Mutations in a minibinder against NusB

The target was the transcription antitermination protein NusB from Alphaproteobacteria.

Target sequence: MDIPEEILPVMKPKPEARLAAVQALFQIEQGGMSIERVLGQFAEYRLSETADTELFEKLVRGTTVSTAKLDQTIAPALTAKWKLERIDATLRAILRCGVFEMIDATETPAPVLLEAYVDLAAAFFDDKDVAFINAVLDRLTRDIRPGSLVG

Starting binder sequence: GEEEVKEFLEKQAERFKKIAEEFMKAGNIAKAIDVFEHGISLILFAKHLGWKKIKEKFKKSNEKLLKFIIKNKDKMSPEDREYLKEILKLI

Folding the sequences together gives this model.
């Protein structure tokens, strides 16, 4: 019996949800689409059957509702060279989503979340940018969850 | 990594093509318009990433959708017609 490819995930449930959330957040900000329309379209057309749909929706809704607070947390961790409003739109979505999940998912170890979002950034950016993004996310993680990281 | 994200987007392009074909075959004009709007945003994301092959896959399916929608415009509700006009301003 052949199982359809949509049922056999290329990507694990949570990484797929995070990637989809970053993509959705990009589309809301850059494409001007409503959150409800984007969520409906992803659920119907984009997410695999094995995707963590609950995590996806929580990330998109939570990040969108909390954007102002998230930006207040993120902006001080960037250097003067990197202004939140001027950075790459995909990077902005990654930082917002990652900080939201770091704040919200207290049951998930900080190193796990940090690695997840650095890995996601590595798919979109070259090594030099990823090294900077890792430094930014590491700093934010230490601010949000003091004592959670070694070193 | 990058390969996983690329595979994810390529699978989305194949899924998008399949869904678009299903709605066109069924004659579901309202859903065809909804899928067409989604395709515009997928093209925007792929364009932003510089992934030309994936962008072209989405564009190809969206061109078929638009042709279908135009061919069947007499079956659209007034609300669907206004919605399509707003979507077309995005391109």
């Amino acid at each position: 019996m052949d199982i359809p490819e949509e049922i056999l995930p290329v990507m694990k449930p949570k990484p797929e949800a995070r990637l989809a959330a970053v993509q959705a957040l990009f589309q809301i900000e850059q494409g001007g689409m409503s959150i409800e329309r984007v969520l409906g379209q992803f659920a119907e057309y984009r997410l695999s059957e094995t995707a963590d749909t609950e995590l996806f929706e929580k990330l998109v809704r939570g990040t969108t509702v909390s954007t102002a607070k998230l930006d207040q947390t993120i902006a001080p961790a960037l250097t003067a060279k990197w202004k939140l409003e001027r950075i790459d739109a995909t990077l902005r979505a990654i930082l917002r989503c990652g900080v939201f999940e770091m704040i919200d998912a207290t049951e998930t170890p900080a190193p796990v979340l940090l690695e997840a979002y650095v890995d996601l950034a590595a798919a979109f950016f070259d090594d030099k940018d990823v090294a900077f993004i890792n430094a930014v996310l590491d700093r934010l993680t230490r601010d949000i969850r003091p004592g959670s990281l070694v070193g | 990594g990058e390969e996983e994200v690329k595979e994810f987007l390529e699978k989305q392009a194949e899924r998008f093509k399949k869904i678009a074909e299903e709605f066109m075959k069924a004659g579901n004009i309202a859903k065809a318009i909804d899928v067409f709007e989604h395709g515009i945003s997928l093209i925007l994301f792929a364009k932003h990433l510089g992934w030309k092959k994936i962008k072209e896959k989405f564009k190809k399916s969206n061109e078929k959708l638009l042709k279908f929608i135009i061919k069947n415009k007499d079956k659209m509700s007034p609300e669907d017609r206004e919605y399509l006009k707003e979507i077309l301003k995005l391109i």

Every structure and every effect on binding described here was computed rather than measured.

The first mutant combined L42P and F45Y in helix 2 of the binder. The takeaway was that predicted binding deteriorated sharply against the parent, meaning the best design so far, here the starting sequence. The binder's Leu42 had rested against target Arg46, and its Phe45 had sat among target Gln23, Phe26 and Phe124. The mutant could not be placed reliably on NusB, so there were no new contacts to read. Proline lacks the amide hydrogen a helix needs and was the obvious suspect, but the added tyrosine hydroxyl may also have fitted poorly. Neither mutation was kept.

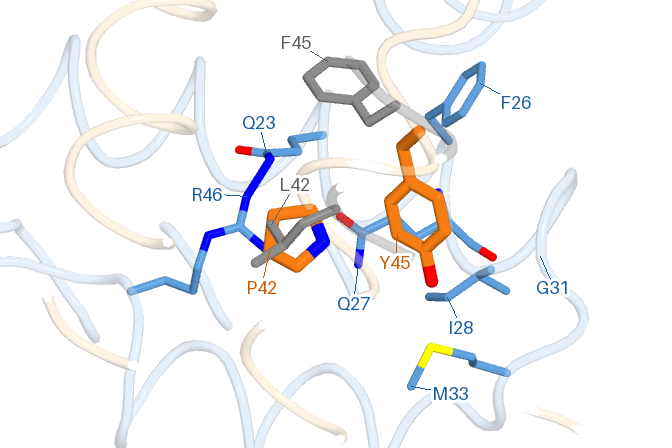
L42P and F45Y laid onto the parent's pose, with old side chains in gray, new ones in orange, and target residues including Gln23, Phe26 and Arg46 in blue. Only one of the repeated predictions is pictured each time, with dashes for its possible hydrogen bonds; the text follows the consensus of the predictions, so the two can differ.

Within the binder, L44H did not appreciably alter predicted affinity. Leucine and histidine both lay against target Phe26 from this helix 2 position, which suggested that a more polar ring could cover the same surface. A few contacts shifted elsewhere, and the parent kept Leu44.

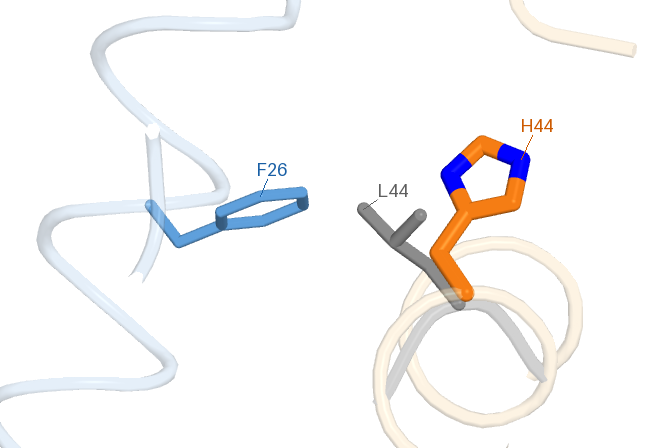
L44H beside target Phe26, with the parent laid onto the mutant's pose.

Modeling suggested that E2I with H38R loosened binding relative to the parent. In helix 1, binder Glu2 had touched target Ala123. In helix 2, His38 had nestled among target Gln41, Phe42, Tyr45 and Arg46, hydrogen bonding to the glutamine and the arginine. No trustworthy complex emerged for the mutant. A long, positive side chain plausibly suited that niche beside target Arg46 poorly, though the two effects could not be separated. Both mutations were dropped.

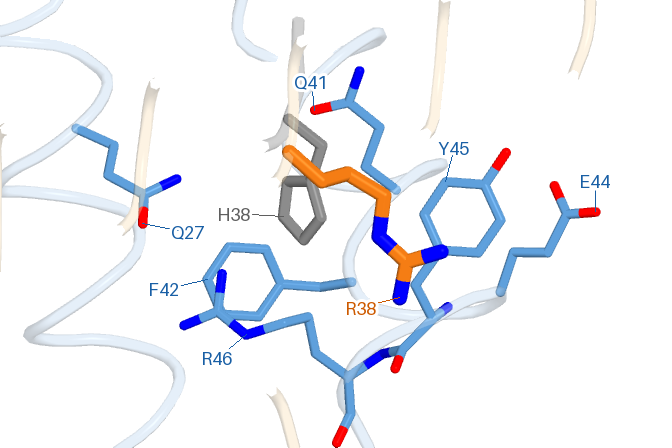
H38R laid onto the parent's pose, near target Gln41, Phe42, Tyr45 and Arg46.

K11Q, applied to helix 1, yielded a much tighter predicted binder, which became the parent. The lysine had only grazed target Glu6, Leu8 and Val10, and the glutamine made similarly faint contact with target Leu8, Pro9 and Val10. Meanwhile, binder His38 lost its hydrogen bond to target Gln41 and its contact with target Phe42. These contacts did not explain so large a gain.

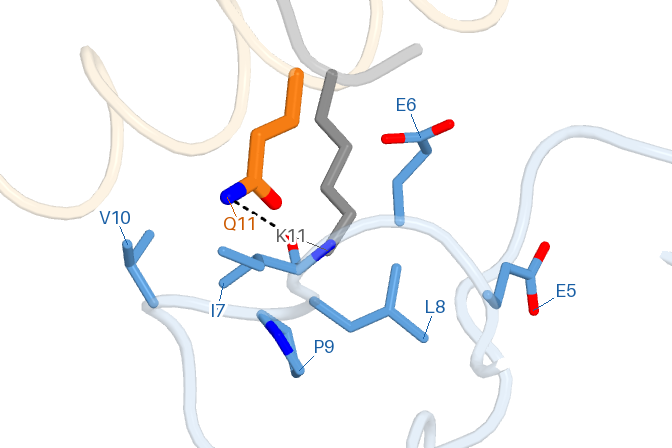
K11Q alongside the target segment from Glu5 to Val10.

For D34K, in helix 2, the upshot was that predicted binding deteriorated. In the new parent, binder Asp34 had formed a salt bridge with target Arg37 and hydrogen bonded to target Gln41. Lysine gave up those interactions and merely brushed the glutamine, while binder Glu37 and Phe45 also lost contacts. Reversing the charge probably unsettled this polar patch by more than new contacts at binder His48 could offset. Asp34 stayed.

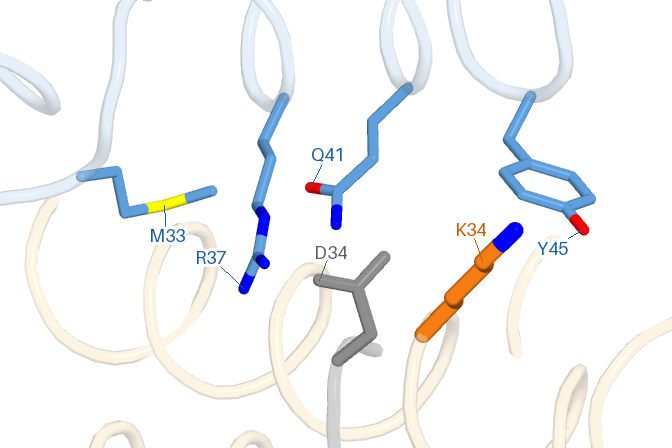
D34K with target Met33, Arg37, Gln41 and Tyr45.

Near the binder's N terminus, E2K decreased predicted affinity and was not kept. Lysine touched target Ala123 just as glutamate had. Target Asp119 and Asp127 lay in the vicinity, so simple local repulsion was an unlikely cause. Farther off, binder Asp34 lost its salt bridge to target Arg37 and came near the negative target Glu44, but the contacts at position 2 itself offered no explanation.

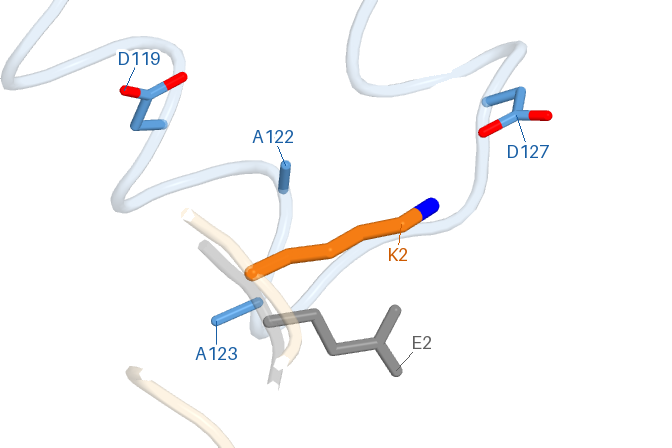
E2K with target Asp119, Ala122, Ala123 and Asp127.

The modeled complex suggested that S41G tightened binding greatly, and it joined K11Q in the parent. Binder Ser41 had leaned on target Gln27, whereas glycine scarcely reached that residue or target Met33. Binder Phe8 and Gln12 both gained contact with target Arg46. Several polar links disappeared, including the salt bridge from binder Asp34 to target Arg37 and the hydrogen bond from binder Gln12 to target Gln23. Glycine usually costs a helix some stability, so one reading was that removing the side chain let helix 2 and its neighbor settle into a fit that outweighed these losses.

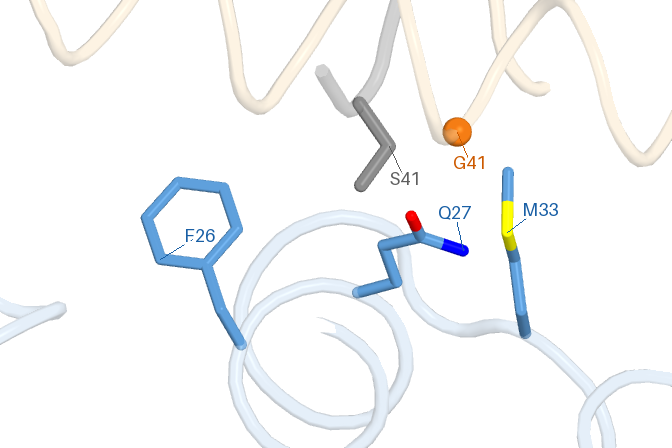
S41G facing target Phe26, Gln27 and Met33.

Y83R, introduced into helix 4, yielded a binder predicted to be about equivalent to the parent. The tyrosine had lain against target Arg37 and hydrogen bonded to target Gln41. Arginine did neither and brought its positive charge near target Arg37. That looked unfavorable, so the position apparently carried little weight. Tyr83 was retained.

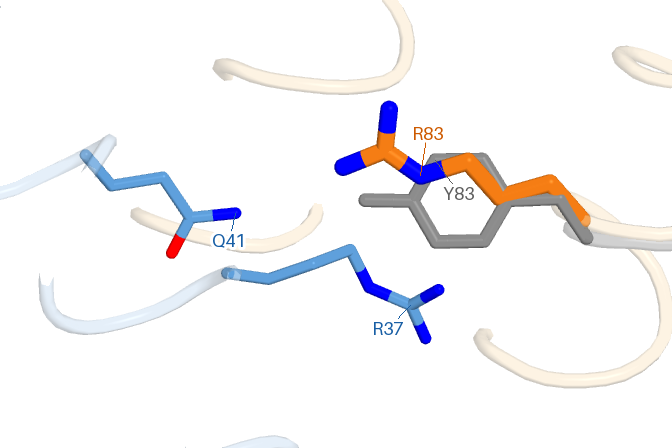
Y83R near target Arg37 and Gln41.

The takeaway for L44F was that predicted binding held steady. Binder Leu44 by now touched target Phe26 and Gln30, and phenylalanine kept both while also reaching target Gly31. Taken with the histidine mutant, this suggested that several fairly large side chains could serve here equally well. The parent was unchanged.

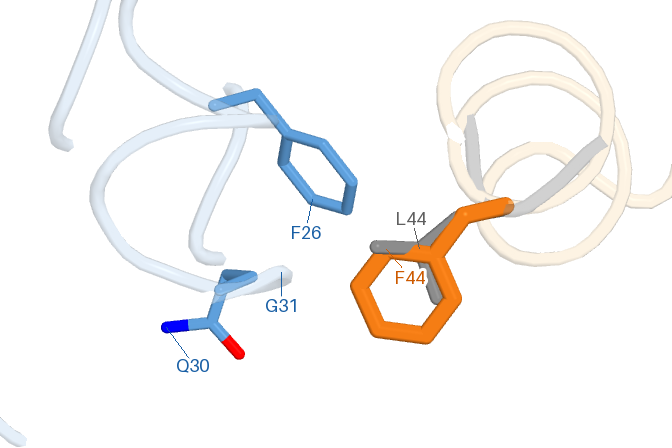
L44F with target Phe26, Gln30 and Gly31.

Within helix 2, E37D left predicted affinity essentially unaltered and was not adopted. Binder Glu37 had lain along target Arg37 in a salt bridge and hydrogen bonded to target Gln41. The shorter aspartate kept only the hydrogen bond. Either the salt bridge was worth little, or a new hydrogen bond from binder His48 to target Thr90 made up for it.

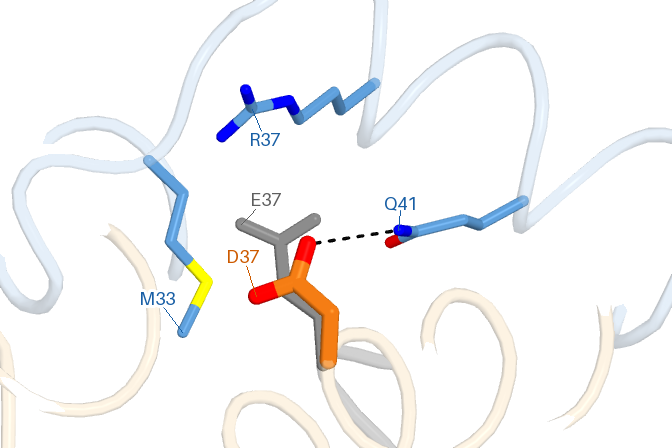
E37D with target Met33, Arg37 and Gln41.

The modeled complex indicated that Q12E, in helix 1, made no real difference to binding. Glutamate preserved the glutamine's contact with target Arg46 and added a salt bridge to it. The cost of stripping water from a charged group may have canceled the attraction. The parent kept Gln12.

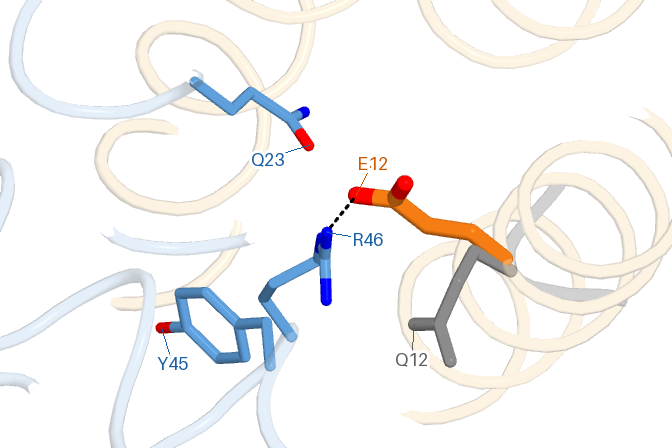
Q12E with target Gln23, Tyr45 and Arg46.

I19V, farther along helix 1, gave a binder predicted to match the parent. Valine still reached target Tyr45 despite being a carbon smaller, and binder Arg15 gained contact with target Tyr45 and Arg46. The smaller hydrophobic side chain seemed sufficient but offered no advantage, so Ile19 stayed.

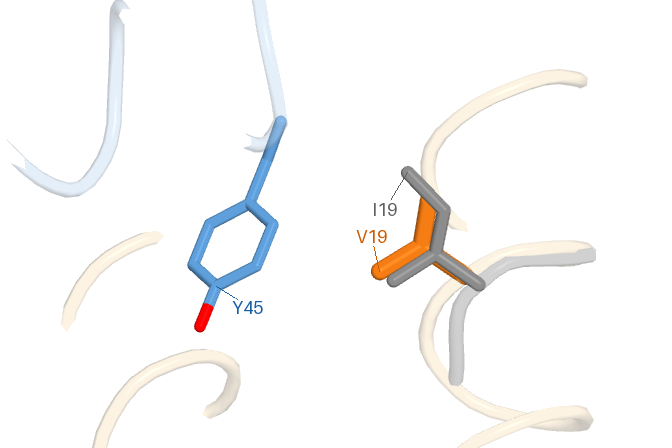
I19V beside target Tyr45.

For V35I with F45T, both in helix 2, the result was weaker predicted binding. At binder position 35, isoleucine met target Tyr45 as valine had. At position 45, threonine retained target Phe26 but no longer reached target Gln23 or Phe124, and binder Val5 also lost touch with that last ring. Losing the aromatic side chain that spanned two target phenylalanines seemed the likelier cause, although neither mutation was tested alone. Both were discarded.

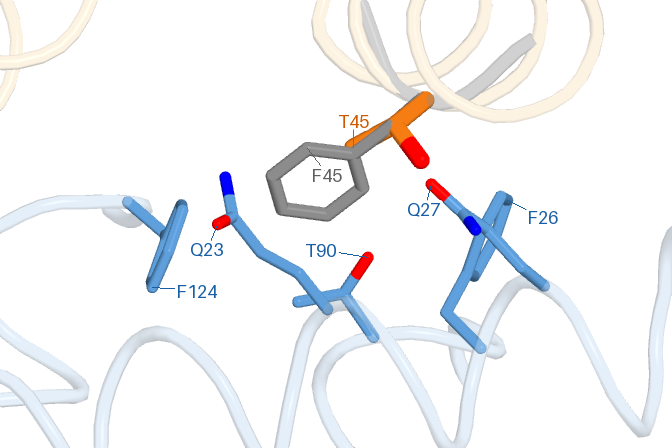
F45T among target Gln23, Phe26, Gln27, Thr90 and Phe124.

Back in the binder's helix 1, Q12L did not noticeably change predicted affinity. Leucine lay against target Arg46 as glutamine had, and binder His48 picked up a hydrogen bond to target Thr90. Since amide, acidic and hydrophobic side chains all fared alike, position 12 appeared to need no particular polar interaction. Gln12 remained.

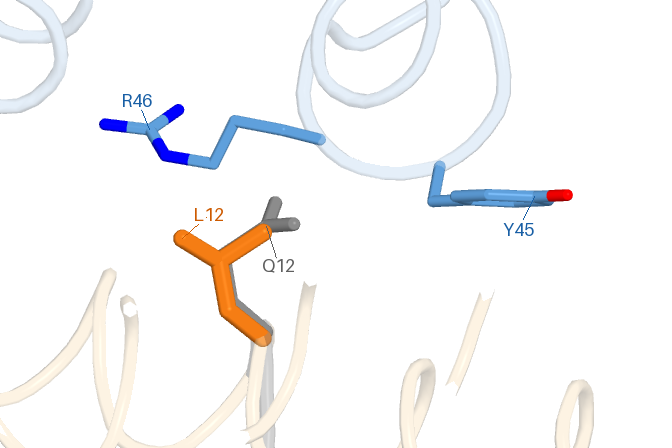
Q12L next to target Tyr45 and Arg46.

The modeled complex suggested that V35L with L49V tightened binding, and both were carried into the parent. These helix 2 positions kept their partners, binder residue 35 against target Tyr45 and binder residue 49 against target Phe124. The only new contact was between binder Phe8 and target Val10. More bulk at one end of the helix and less at the other may have improved its seating, but neither mutation could be credited separately.

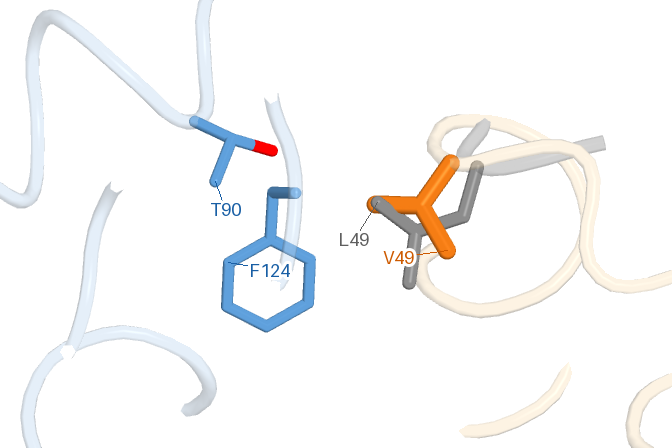
L49V near target Thr90 and Phe124.

F8K and L35K, applied together, yielded a far looser predicted binder and were not kept. In helix 1, binder Phe8 had fitted among target Val10, Met11, Glu16 and Leu19. Lysine lost the valine contact and formed a salt bridge with target Glu16, but also approached the positive target Arg46. Binder Lys35 traded the leucine's contact with target Tyr45 for a salt bridge to target Glu44. Binder Phe23 lost that tyrosine too, and binder Arg15 lost hydrogen bonds to the target backbone. Whichever mutation mattered more, the new ion pairs seemed poor substitutes for hydrophobic packing.

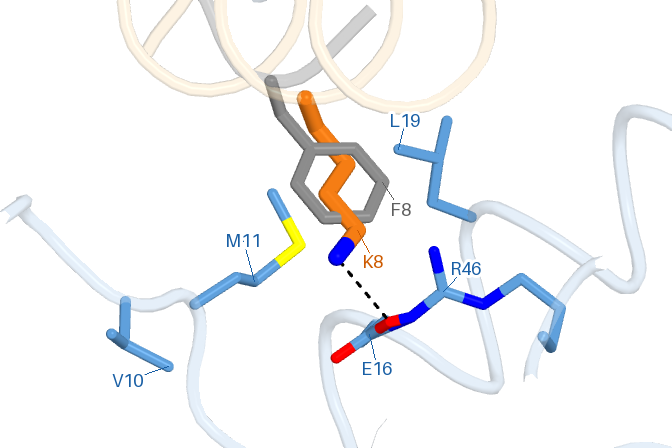
F8K among target Val10, Met11, Glu16, Leu19 and Arg46.

The best design overall carried K11Q, V35L, S41G and L49V. It ranked far above the start in predicted binding, and its interface was modeled with confidence.

Final binder sequence: GEEEVKEFLEQQAERFKKIAEEFMKAGNIAKAIDLFEHGIGLILFAKHVGWKKIKEKFKKSNEKLLKFIIKNKDKMSPEDREYLKEILKLI

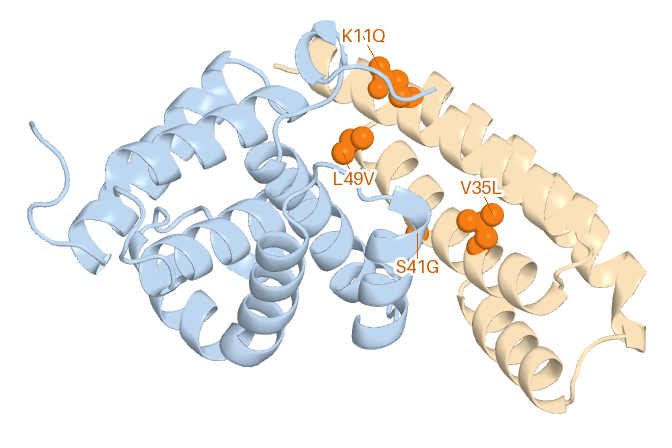
The whole final complex, with NusB in pale blue, the binder in pale orange and the side chains that differ from the start as orange spheres.

Against NusB, the predictions favored an interface carried mainly by hydrophobic and aromatic side chains on binder helices 1 and 2. Binder Phe8 covered target Val10, Met11 and Leu19, and binder Phe45 spanned target Phe26 and Phe124, with binder Val49 and Trp51 also meeting the latter. Binder Ile19, Phe23, Leu35 and His38 gathered around target Tyr45. Among the polar contacts, binder Asp34 hydrogen bonded to target Gln41 and Tyr45, while binder Arg15, never itself mutated, held the target backbone from Glu44 to Leu47.

On the binder, the predictions most strongly favored glutamine over lysine at 11 and glycine over serine at 41, and they also preferred Leu35 and Val49 as a pair. They tolerated the substitutions tried at 12, 19, 37, 44 and 83, and an added salt bridge was no guarantee of improvement. They argued against lysine at 2 or 34. With the caution due to paired mutations, they also argued against proline within helix 2, arginine at 38, a small polar residue at 45, and charges in place of the hydrophobic side chains at 8 and 35.